Biochemist: The target is a bacterial histone acetyltransferase HPA2/related acetyltransferase.

Target sequence: MNIDVIDYDSQYAEAVADLFHGAVHGVDSQMYTPAQKEAWAPTPPDYDRWKARLDVKKPFLALSNGRLLGFIELEADGHIDCLYTHVKCQRRGVATQLYQRLEREATDAGMTRLYVEASRAARPFFESKGFVTTQLNEIQRNGQILVNFTMEKKLTKR

Starting minibinder sequence: SAEALANALPELLQFLRQYEHANFGKSTRDEVIAILEVQKFVTNPAISDEAKKDFIREALEKYPDISPELKAALEAVLAQ

The predicted pose of the binder on its target:
């Protein structure tokens, strides 16, 4: 599969919203209940609010043959806000290519640390990239309580 | 004090992230934009704490119809 990682383009705003919704609702129900999934990703997506969010966040996008496969967001303090991949493309290197693009951007910007609030499902991925868990968190989203984990990685300047 | 402001900014950032999550799909368009623009400045280490405070003041002026809870959180930082 040929994957291109590009800068955000607003033509993909609805595709990003749909990909996020599909990824959240595609998580194993033994990990998250249907109520937790709906609270995290309300149905249908609010495309106007998503577009407003993405025009500020400007995530990196992973594409193949014009089709959105995933997105990732880096904030100026080294925060990884979102990393989501298409449910049919899980474990196909999309997340790794997005992360590698983000880490290069962070290194080039002189950041010394990356951090993320990872779901239980996402922890093995970030562990494989050298992140370590520092805190367990409980968050409320639309009346549901979900657990995530703060994970950190030190960056070496080049 | 400078110390009080330096402590208040990370607390505001945590509040804004939690607020966005708690109200995802329910916040107004202006609230979404206000939250994200403030986060963008607060997370930028190249911007001084006093300059971040000035941006927060400007956001309150630009988005006067945001929720009372969100407004109160921003105003609390300005009081430092």
């Amino acid at each position: 599969m040929n994957i291109d990682v590009i800068d955000y383009d607003s033509q993909y705003a609805e595709a990003v919203a749909d990909l996020f919704h599909g990824a959240v609702h595609g998580v194993d129900s033994q990990m998250y209940t249907p109520a937790q999934k709906e609270a995290w990703a309300p149905t249908p997506p609010d495309y106007d609010r998503w577009k407003a969010r993405l025009d500020v966040k400007k995530p990196f996008l992973a594409l193949s043959n014009g089709r959105l496969l995933g997105f990732i967001e880096l904030e100026a303090d080294g925060h990884i806000d979102c990393l989501y991949t298409h449910v049919k493309c899980q474990r196909r290197g999309v997340a790794t290519q997005l992360y590698q693009r983000l880490e290069r951007e962070a290194t080039d910007a002189g950041m010394t640390r990356l951090y993320v609030e990872a779901s239980r499902a996402a922890r093995p991925f970030f562990e494989s990239k050298g992140f370590v868990t520092t805190q367990l968190n409980e968050i409320q989203r639309n009346g549901q309580i979900l657990v995530n984990f703060t994970m950190e990685k030190k960056l070496t300047k080049r | 004090s400078a110390e009080a402001l330096a402590n208040a900014l990370p607390e505001l950032l945590q509040f804004l992230r939690q607020y966005e999550h708690a109200n995802f799909g329910k916040s107004t368009r202006d609230e979404v934009i206000a939250i994200l623009e403030v986060q963008k400045f607060v997370t930028n280490p190249a911007i001084s704490d006093e300059a971040k405070k000035d941006f927060i003041r400007e956001a309150l002026e630009k988005y006067p119809d945001i929720s009372p809870e969100l407004k109160a959180a921003l105003e609390a930082v300005l009081a430092q």

Structural biologist: Every structure and binding effect we discuss is computed rather than measured.

Biochemist: Binder R17 forms a salt bridge with target E75 and hydrogen bonds with H79 and Y115, while binder S27 makes a backbone hydrogen bond to target R49. Would R17V+S27F hurt how this binder sticks?

Structural biologist: Yes, it's predicted to hurt. The design can't be placed reliably, so its contacts are unknown. Valine cannot supply arginine's polar bonds, though S27F may share the blame.

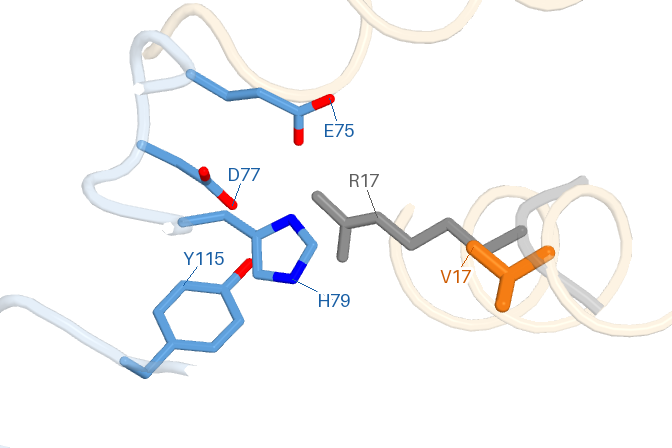
R17V overlaid on the earlier pose, with the old side chain gray, the new one orange, and target E75, D77, H79 and Y115 blue. Only one of the repeated predictions is pictured each time, with dashes for its possible hydrogen bonds; only those that persist from model to model count as bonds in the text.

Biochemist: T43, in the binder's second helix, rests against target D77, and their backbones share a hydrogen bond. Tell me whether T43S affects binding.

Structural biologist: It seems to: predicted binding improves greatly, making this the current lead. Serine stays against D77 without that bond, and binder K40 gains a hydrogen bond to target V56's backbone. Shedding a methyl group may let the helix settle better.

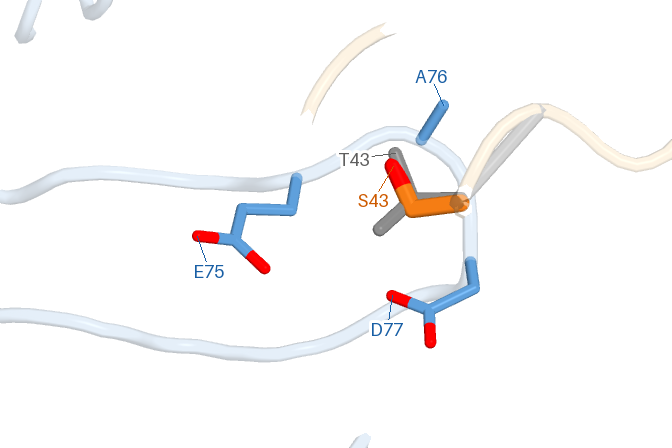
T43S beside target E75, A76 and D77.

Biochemist: Binder L36, in the same helix, lies against target R53, V56 and K57; binder A51, in the third, makes no lasting contact. Say whether L36V+A51E raises binding.

Structural biologist: It does, by a large predicted margin, and this becomes the current lead. Valine keeps target V56 and K57, while the glutamate stays off the interface. A smaller hydrophobic side chain probably fits better, although neither substitution is tested alone.

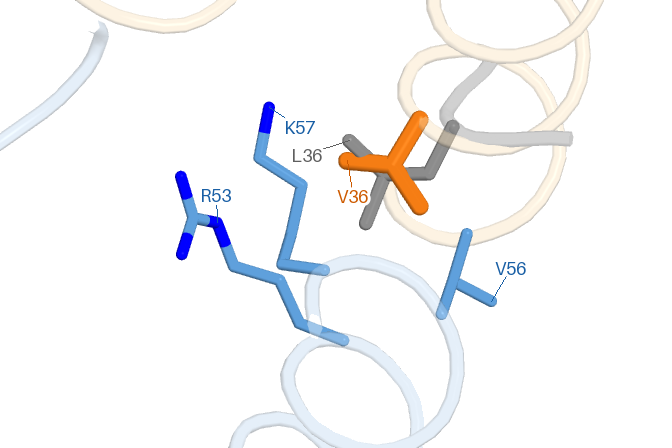
L36V with target R53, V56 and K57.

Biochemist: Binder R17 now pairs with target E75 and D77 and bonds to H79 and Y115. Binder R29 pairs with target D48 and touches A52. Tighter or looser after R17K+R29K?

Structural biologist: Looser, in the prediction. Binder K17 switches to target E117, and K29 keeps only target A52. Binder H21 gains contacts, but not enough to compensate. Charge alone seems a poor replacement for arginine's broad, multiply bonding tip.

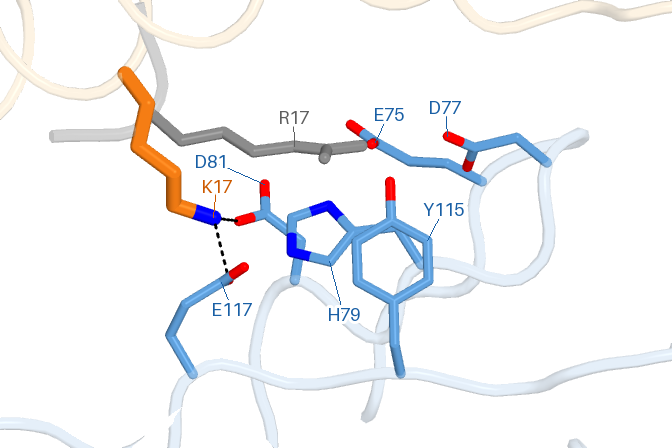
R17K among target E75, D77, H79, Y115 and E117.

Biochemist: Binder S43 sits against target D77, and P45, in the following loop, against target A76. Would S43N+P45K hurt?

Structural biologist: Yes, it's predicted to hurt badly. Asparagine only grazes D77, lysine finds no steady partner, and the second helix loses contacts with target A52 and V56. Extra bulk or the loss of proline's rigidity may unseat it.

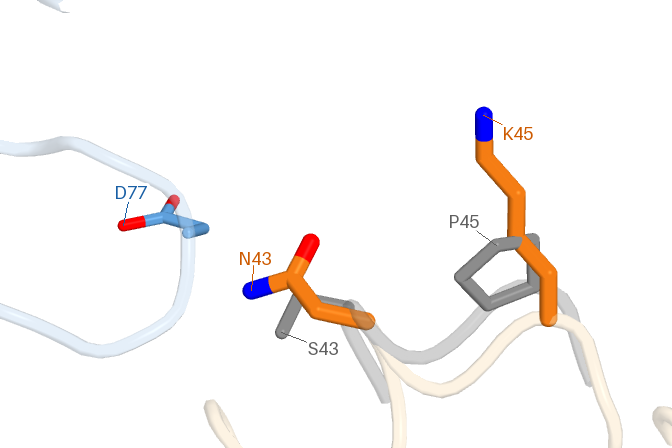
S43N+P45K near target D77, with the old binder overlaid on the new pose.

Biochemist: Binder Q18, in the first helix, brushes target I139, and binder loop residue G25 brushes target P42 and R49. Tell me whether Q18F+G25I affects binding.

Structural biologist: It seems to: modelled binding weakens. Yet phenylalanine settles against target I139, and isoleucine meets target A39 and P42, with a backbone hydrogen bond to R49. These contacts don't explain the loss.

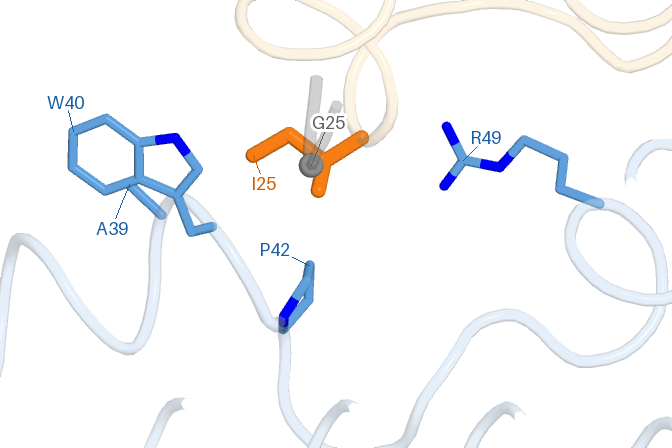
G25I with target A39, W40, P42 and R49.

Biochemist: Back to binder S43, against target D77. Say whether S43Y raises binding.

Structural biologist: It doesn't; it lowers predicted binding sharply. Tyrosine reaches target E75, D77 and H79, hydrogen bonding to the last. But binder R17 loses its bonds to target E75, D77 and Y115 and turns to E117. The ring appears to crowd arginine out.

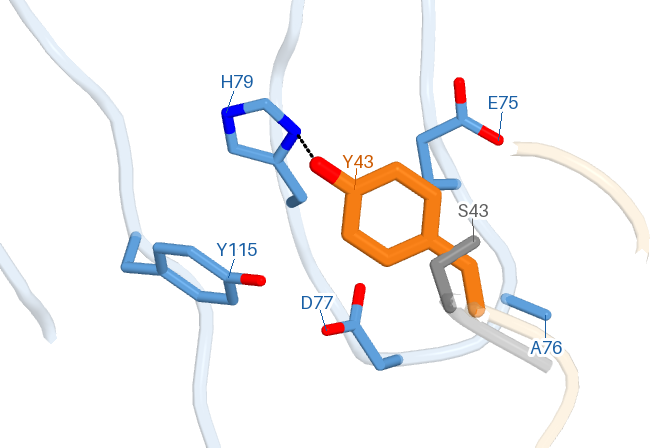
S43Y among target E75, D77, H79 and Y115.

Biochemist: Binder Q39, in the second helix, only skims target K57 and E75; binder D54, in the third, has no stable contact. Tighter or looser after Q39K+D54E?

Structural biologist: Tighter, as computed, so both join the current lead. Lysine forms salt bridges with target E75 and D81, while binder E54 stays unengaged. Those bridges plausibly outweigh repulsion from target R53 and K57 and the loss of binder K40's hydrogen bond.

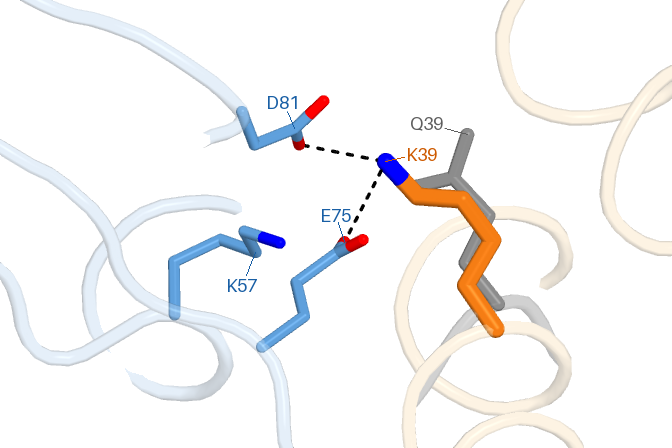
Q39K with target K57, E75 and D81.

Biochemist: Binder S43 still leans on target D77. Would restoring threonine with S43T hurt?

Structural biologist: Yes, it's expected to hurt. Threonine keeps that contact, but the binder shifts: its R17 loses target E75, and its F24 and S27 lose backbone bonds to target R49. Despite new contacts elsewhere, even one extra methyl seems hard to accommodate.

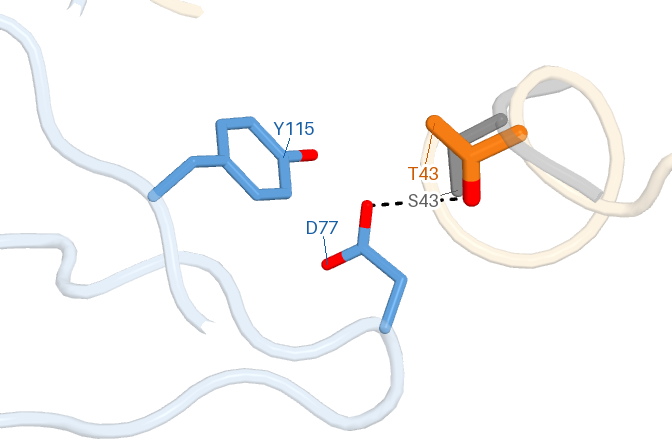
S43T near target D77 and Y115, with the old binder overlaid on the new pose.

Biochemist: Binder E20, in the first helix, pairs with target R53 but lies near the acidic D81. Binder E37 touches target V56. Tell me whether E20K+E37H affects binding.

Structural biologist: It seems to: predicted binding weakens greatly, and no dependable arrangement emerges. Reversing the charge could turn attraction to target R53 into repulsion, though histidine's part can't be separated.

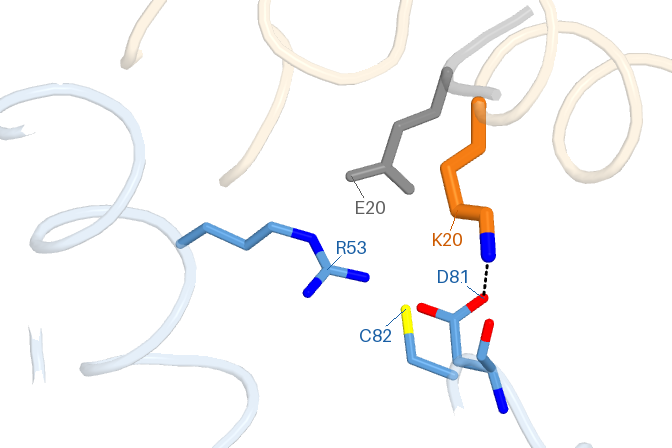
E20K with target R53, D81 and C82.

Biochemist: Binder A22 rests on target R141, and binder K40 just reaches target V56. Say whether A22E+K40Q raises binding.

Structural biologist: It doesn't; computed binding is about flat, and the current lead stays. Glutamate touches target R141 without forming a salt bridge, and glutamine hydrogen bonds to target V56's backbone. That bond apparently adds little.

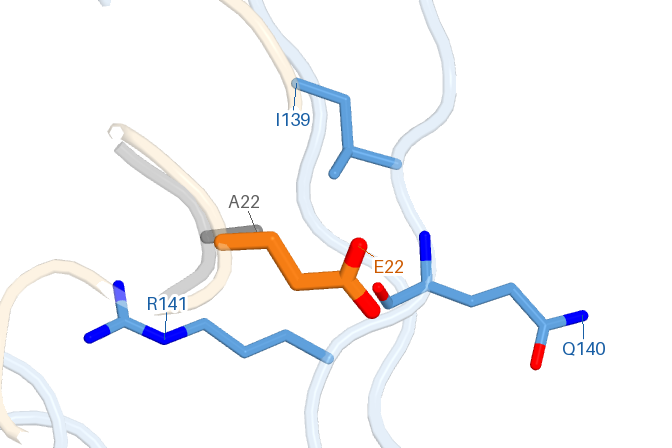
A22E beside target I139, Q140 and R141.

Biochemist: Binder R17 holds target E75, D77, H79 and Y115; H21, a helical turn away, grazes target W40 and D81. Tighter or looser after R17L+H21Y?

Structural biologist: Much looser, by prediction. Leucine lies against target H79, Y115 and E117, and tyrosine against W40, E117, I139 and N148. The binder shifts, losing its salt bridge to target R53 and backbone bonds to R49. The added packing seemingly can't replace the polar network.

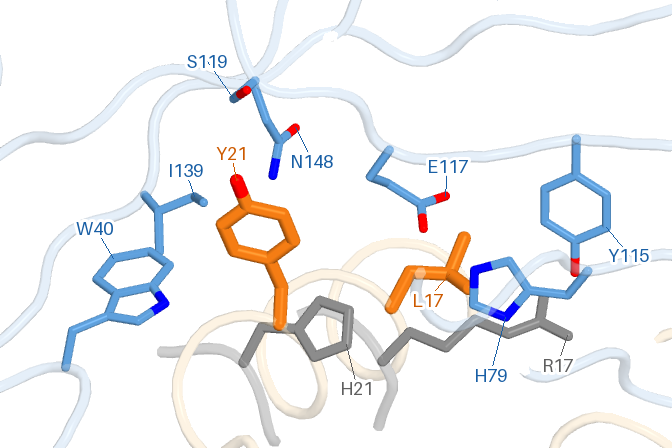
R17L+H21Y among target W40, H79, Y115, E117, I139 and N148.

Biochemist: Take binder E20 and E37 again, contacting target R53 and V56 respectively. Would E20W+E37V hurt?

Structural biologist: Yes, it's predicted to hurt severely, leaving the binder's placement uncertain. Tryptophan brings bulk and cannot form the salt bridge, a plausible cause. But both designs that replace E20 also replace E37, so either could matter.

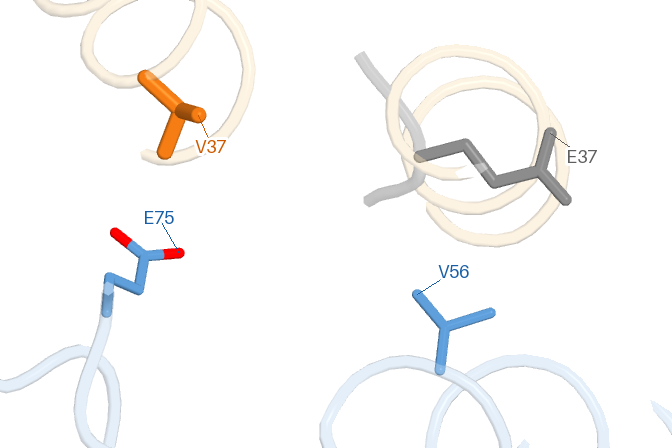
E37V overlaid on the earlier pose, with target V56 and E75.

Biochemist: In the second helix, binder R29 pairs with target D48 and lies on A52, while binder E37 meets target V56. Tell me whether R29V+E37D affects binding.

Structural biologist: It seems to: computed binding falls steeply, with no trustworthy structure to inspect. Valine cannot pair with target D48, and the shorter aspartate may fall short of V56, but that is inference.

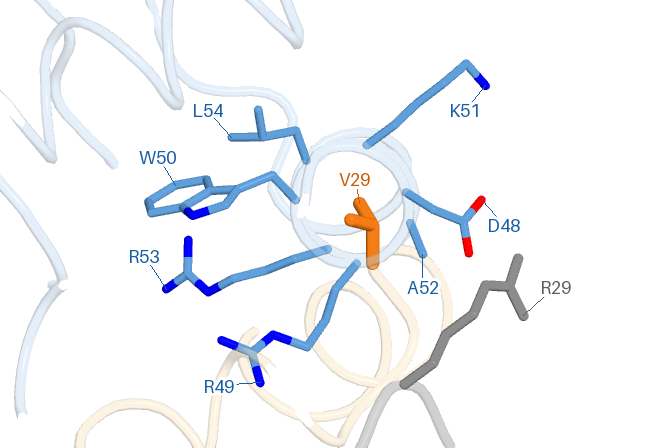
R29V overlaid on the earlier pose, near target D48, R49, A52 and R53.

Biochemist: Binder loop residue F24 nestles among target F20, W50 and R53, its backbone bonding to R49. Binder V36 contacts target R53, V56 and K57. Say whether F24W+V36F raises binding.

Structural biologist: It doesn't; it lowers modelled binding greatly. Tryptophan keeps target F20 and W50 but trades R49 and R53 for W40, P42, R141 and N142. Phenylalanine keeps valine's partners, while binder R29 loses its salt bridge. The larger side chains may disturb a close fit.

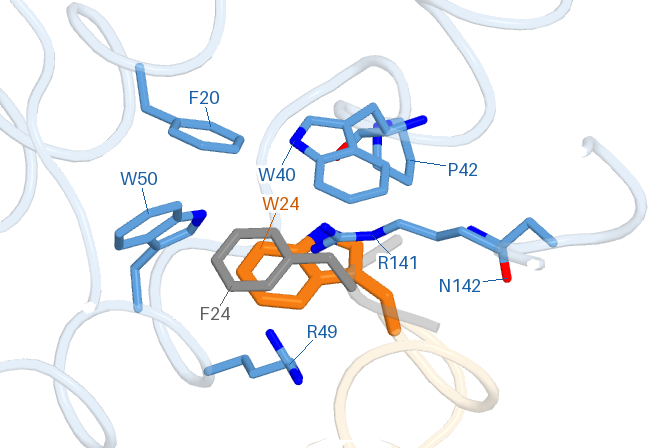
F24W among target F20, W40, P42, W50, R141 and N142.

Biochemist: Binder H21 lightly contacts target W40 and D81, and binder I33 covers target A52. Tighter or looser after H21D+I33R?

Structural biologist: Far looser, the prediction says. Aspartate makes a backbone hydrogen bond with target R141, arginine merely brushes target V56, and the binder loop loses both backbone bonds to target R49. An acid near target D81, or a charge replacing hydrophobic cover, could be responsible.

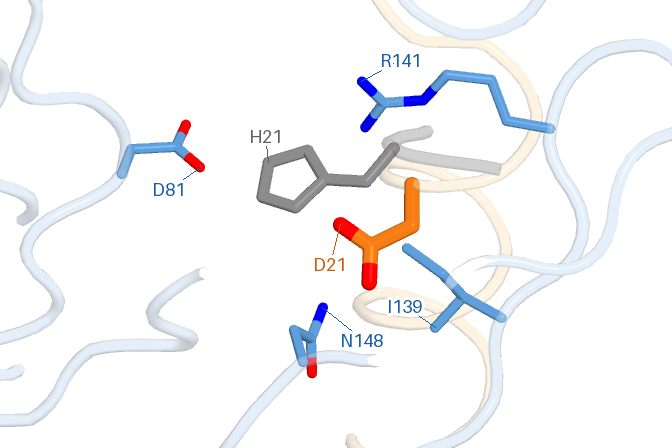
H21D with target D81, I139, R141 and N148.

Biochemist: Binder V36 sits against target R53, V56 and K57, and binder K40 skims that same V56. Would V36L+K40R hurt?

Structural biologist: Yes, it's expected to hurt a lot. Both keep their partners, but binder R29 loses its bridge to target D48, and binder E37 leaves target V56. Leucine may prop the helix away, consistent with the other substitutions at 36, though K40R could contribute.

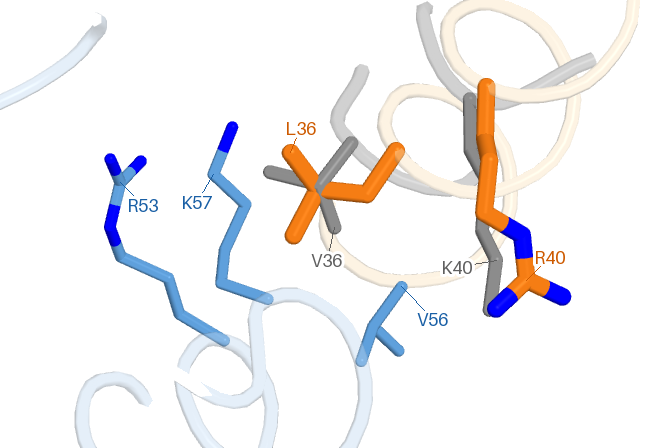
V36L+K40R against target R53, V56 and K57.

Biochemist: Binder G25 has glancing contacts with target A39, W40, P42 and R49; binder V32 presses on target R49 and R53. Tell me whether G25Y+V32D affects binding.

Structural biologist: It seems to: predicted binding weakens drastically, and the binding arrangement is unresolved. The loop may need glycine's small size or flexibility, which would also fit G25I. Aspartate may also pack poorly against the arginines' carbon chains despite its complementary charge.

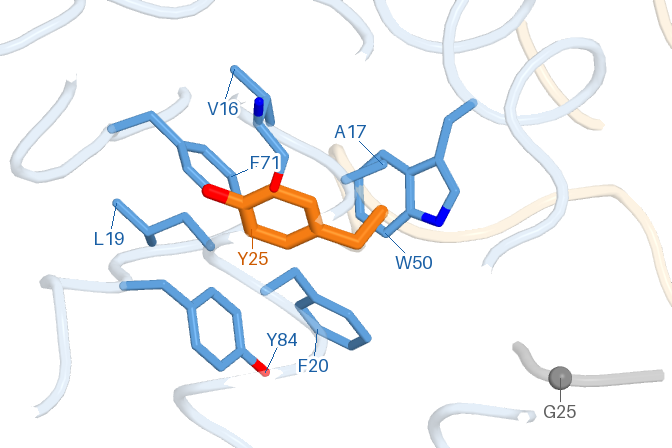
G25Y overlaid on the earlier pose, with target F20, W50, F71 and Y84.

Biochemist: Binder A22 contacts target R141, and binder loop residue T28 scarcely reaches target R49. Say whether A22E+T28S raises binding.

Structural biologist: It doesn't; predicted binding is essentially flat, so neither is kept. Glutamate grazes target Q140 and serine grazes R49, suggesting tolerant positions at the rim.

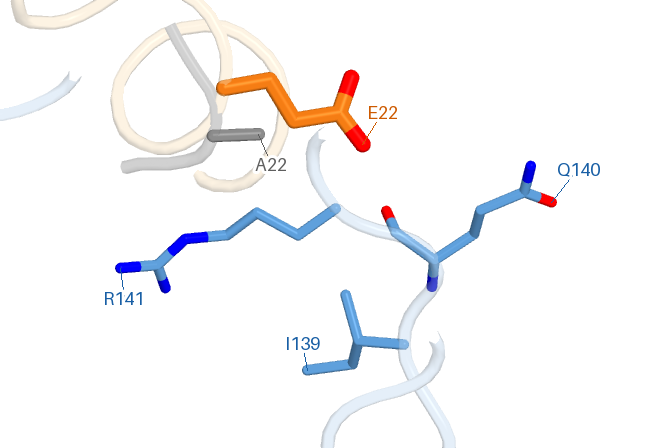
A22E near target I139, Q140 and R141.

Biochemist: Which design comes out best overall?

Structural biologist: The one carrying L36V+Q39K+T43S+A51E+D54E. It is predicted to bind far better than the start, with a confidently modelled interface.

Final sequence: SAEALANALPELLQFLRQYEHANFGKSTRDEVIAIVEVKKFVSNPAISDEEKKEFIREALEKYPDISPELKAALEAVLAQ

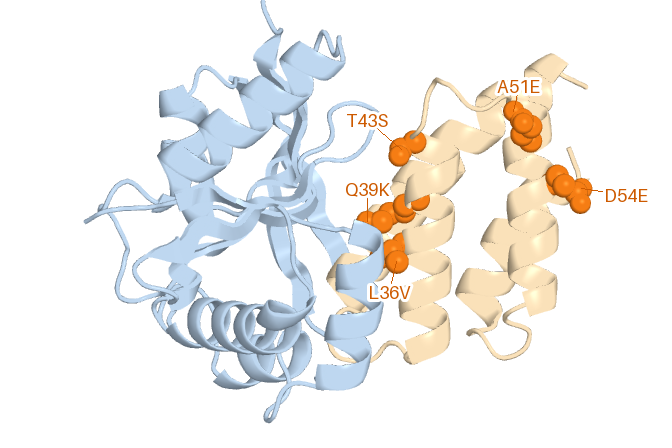
The final complex, with the target pale blue, the binder pale orange, and side chains that differ from the start as orange spheres.

Biochemist: What does this target want from a binder?

Structural biologist: The predictions favor arginine at binder position 17, tying together target E75, D77, H79 and Y115, with a small serine at 43 leaving it room. They also favor matched charges: binder K39 for target E75 and D81, binder E20 for target R53, and binder R29 for target D48.

For packing, they favor binder F24 against target F20 and W50, in a loop that keeps G25 and its backbone bonds to target R49. Binder V32, I33 and V36 supply modestly sized hydrophobic side chains along the target's R49 to K57 stretch, with binder E37 alongside and binder P45 on target A76. Only position 43 is tested alone, so the other preferences are less certain.

The predictions argue against replacing binder R17, even with lysine, removing the salt bridges, putting charges at 32 or 33, or adding bulk at 24, 25, 36 or 43. A larger side chain can gain contacts of its own and still lower predicted binding, so check what its neighbors lose.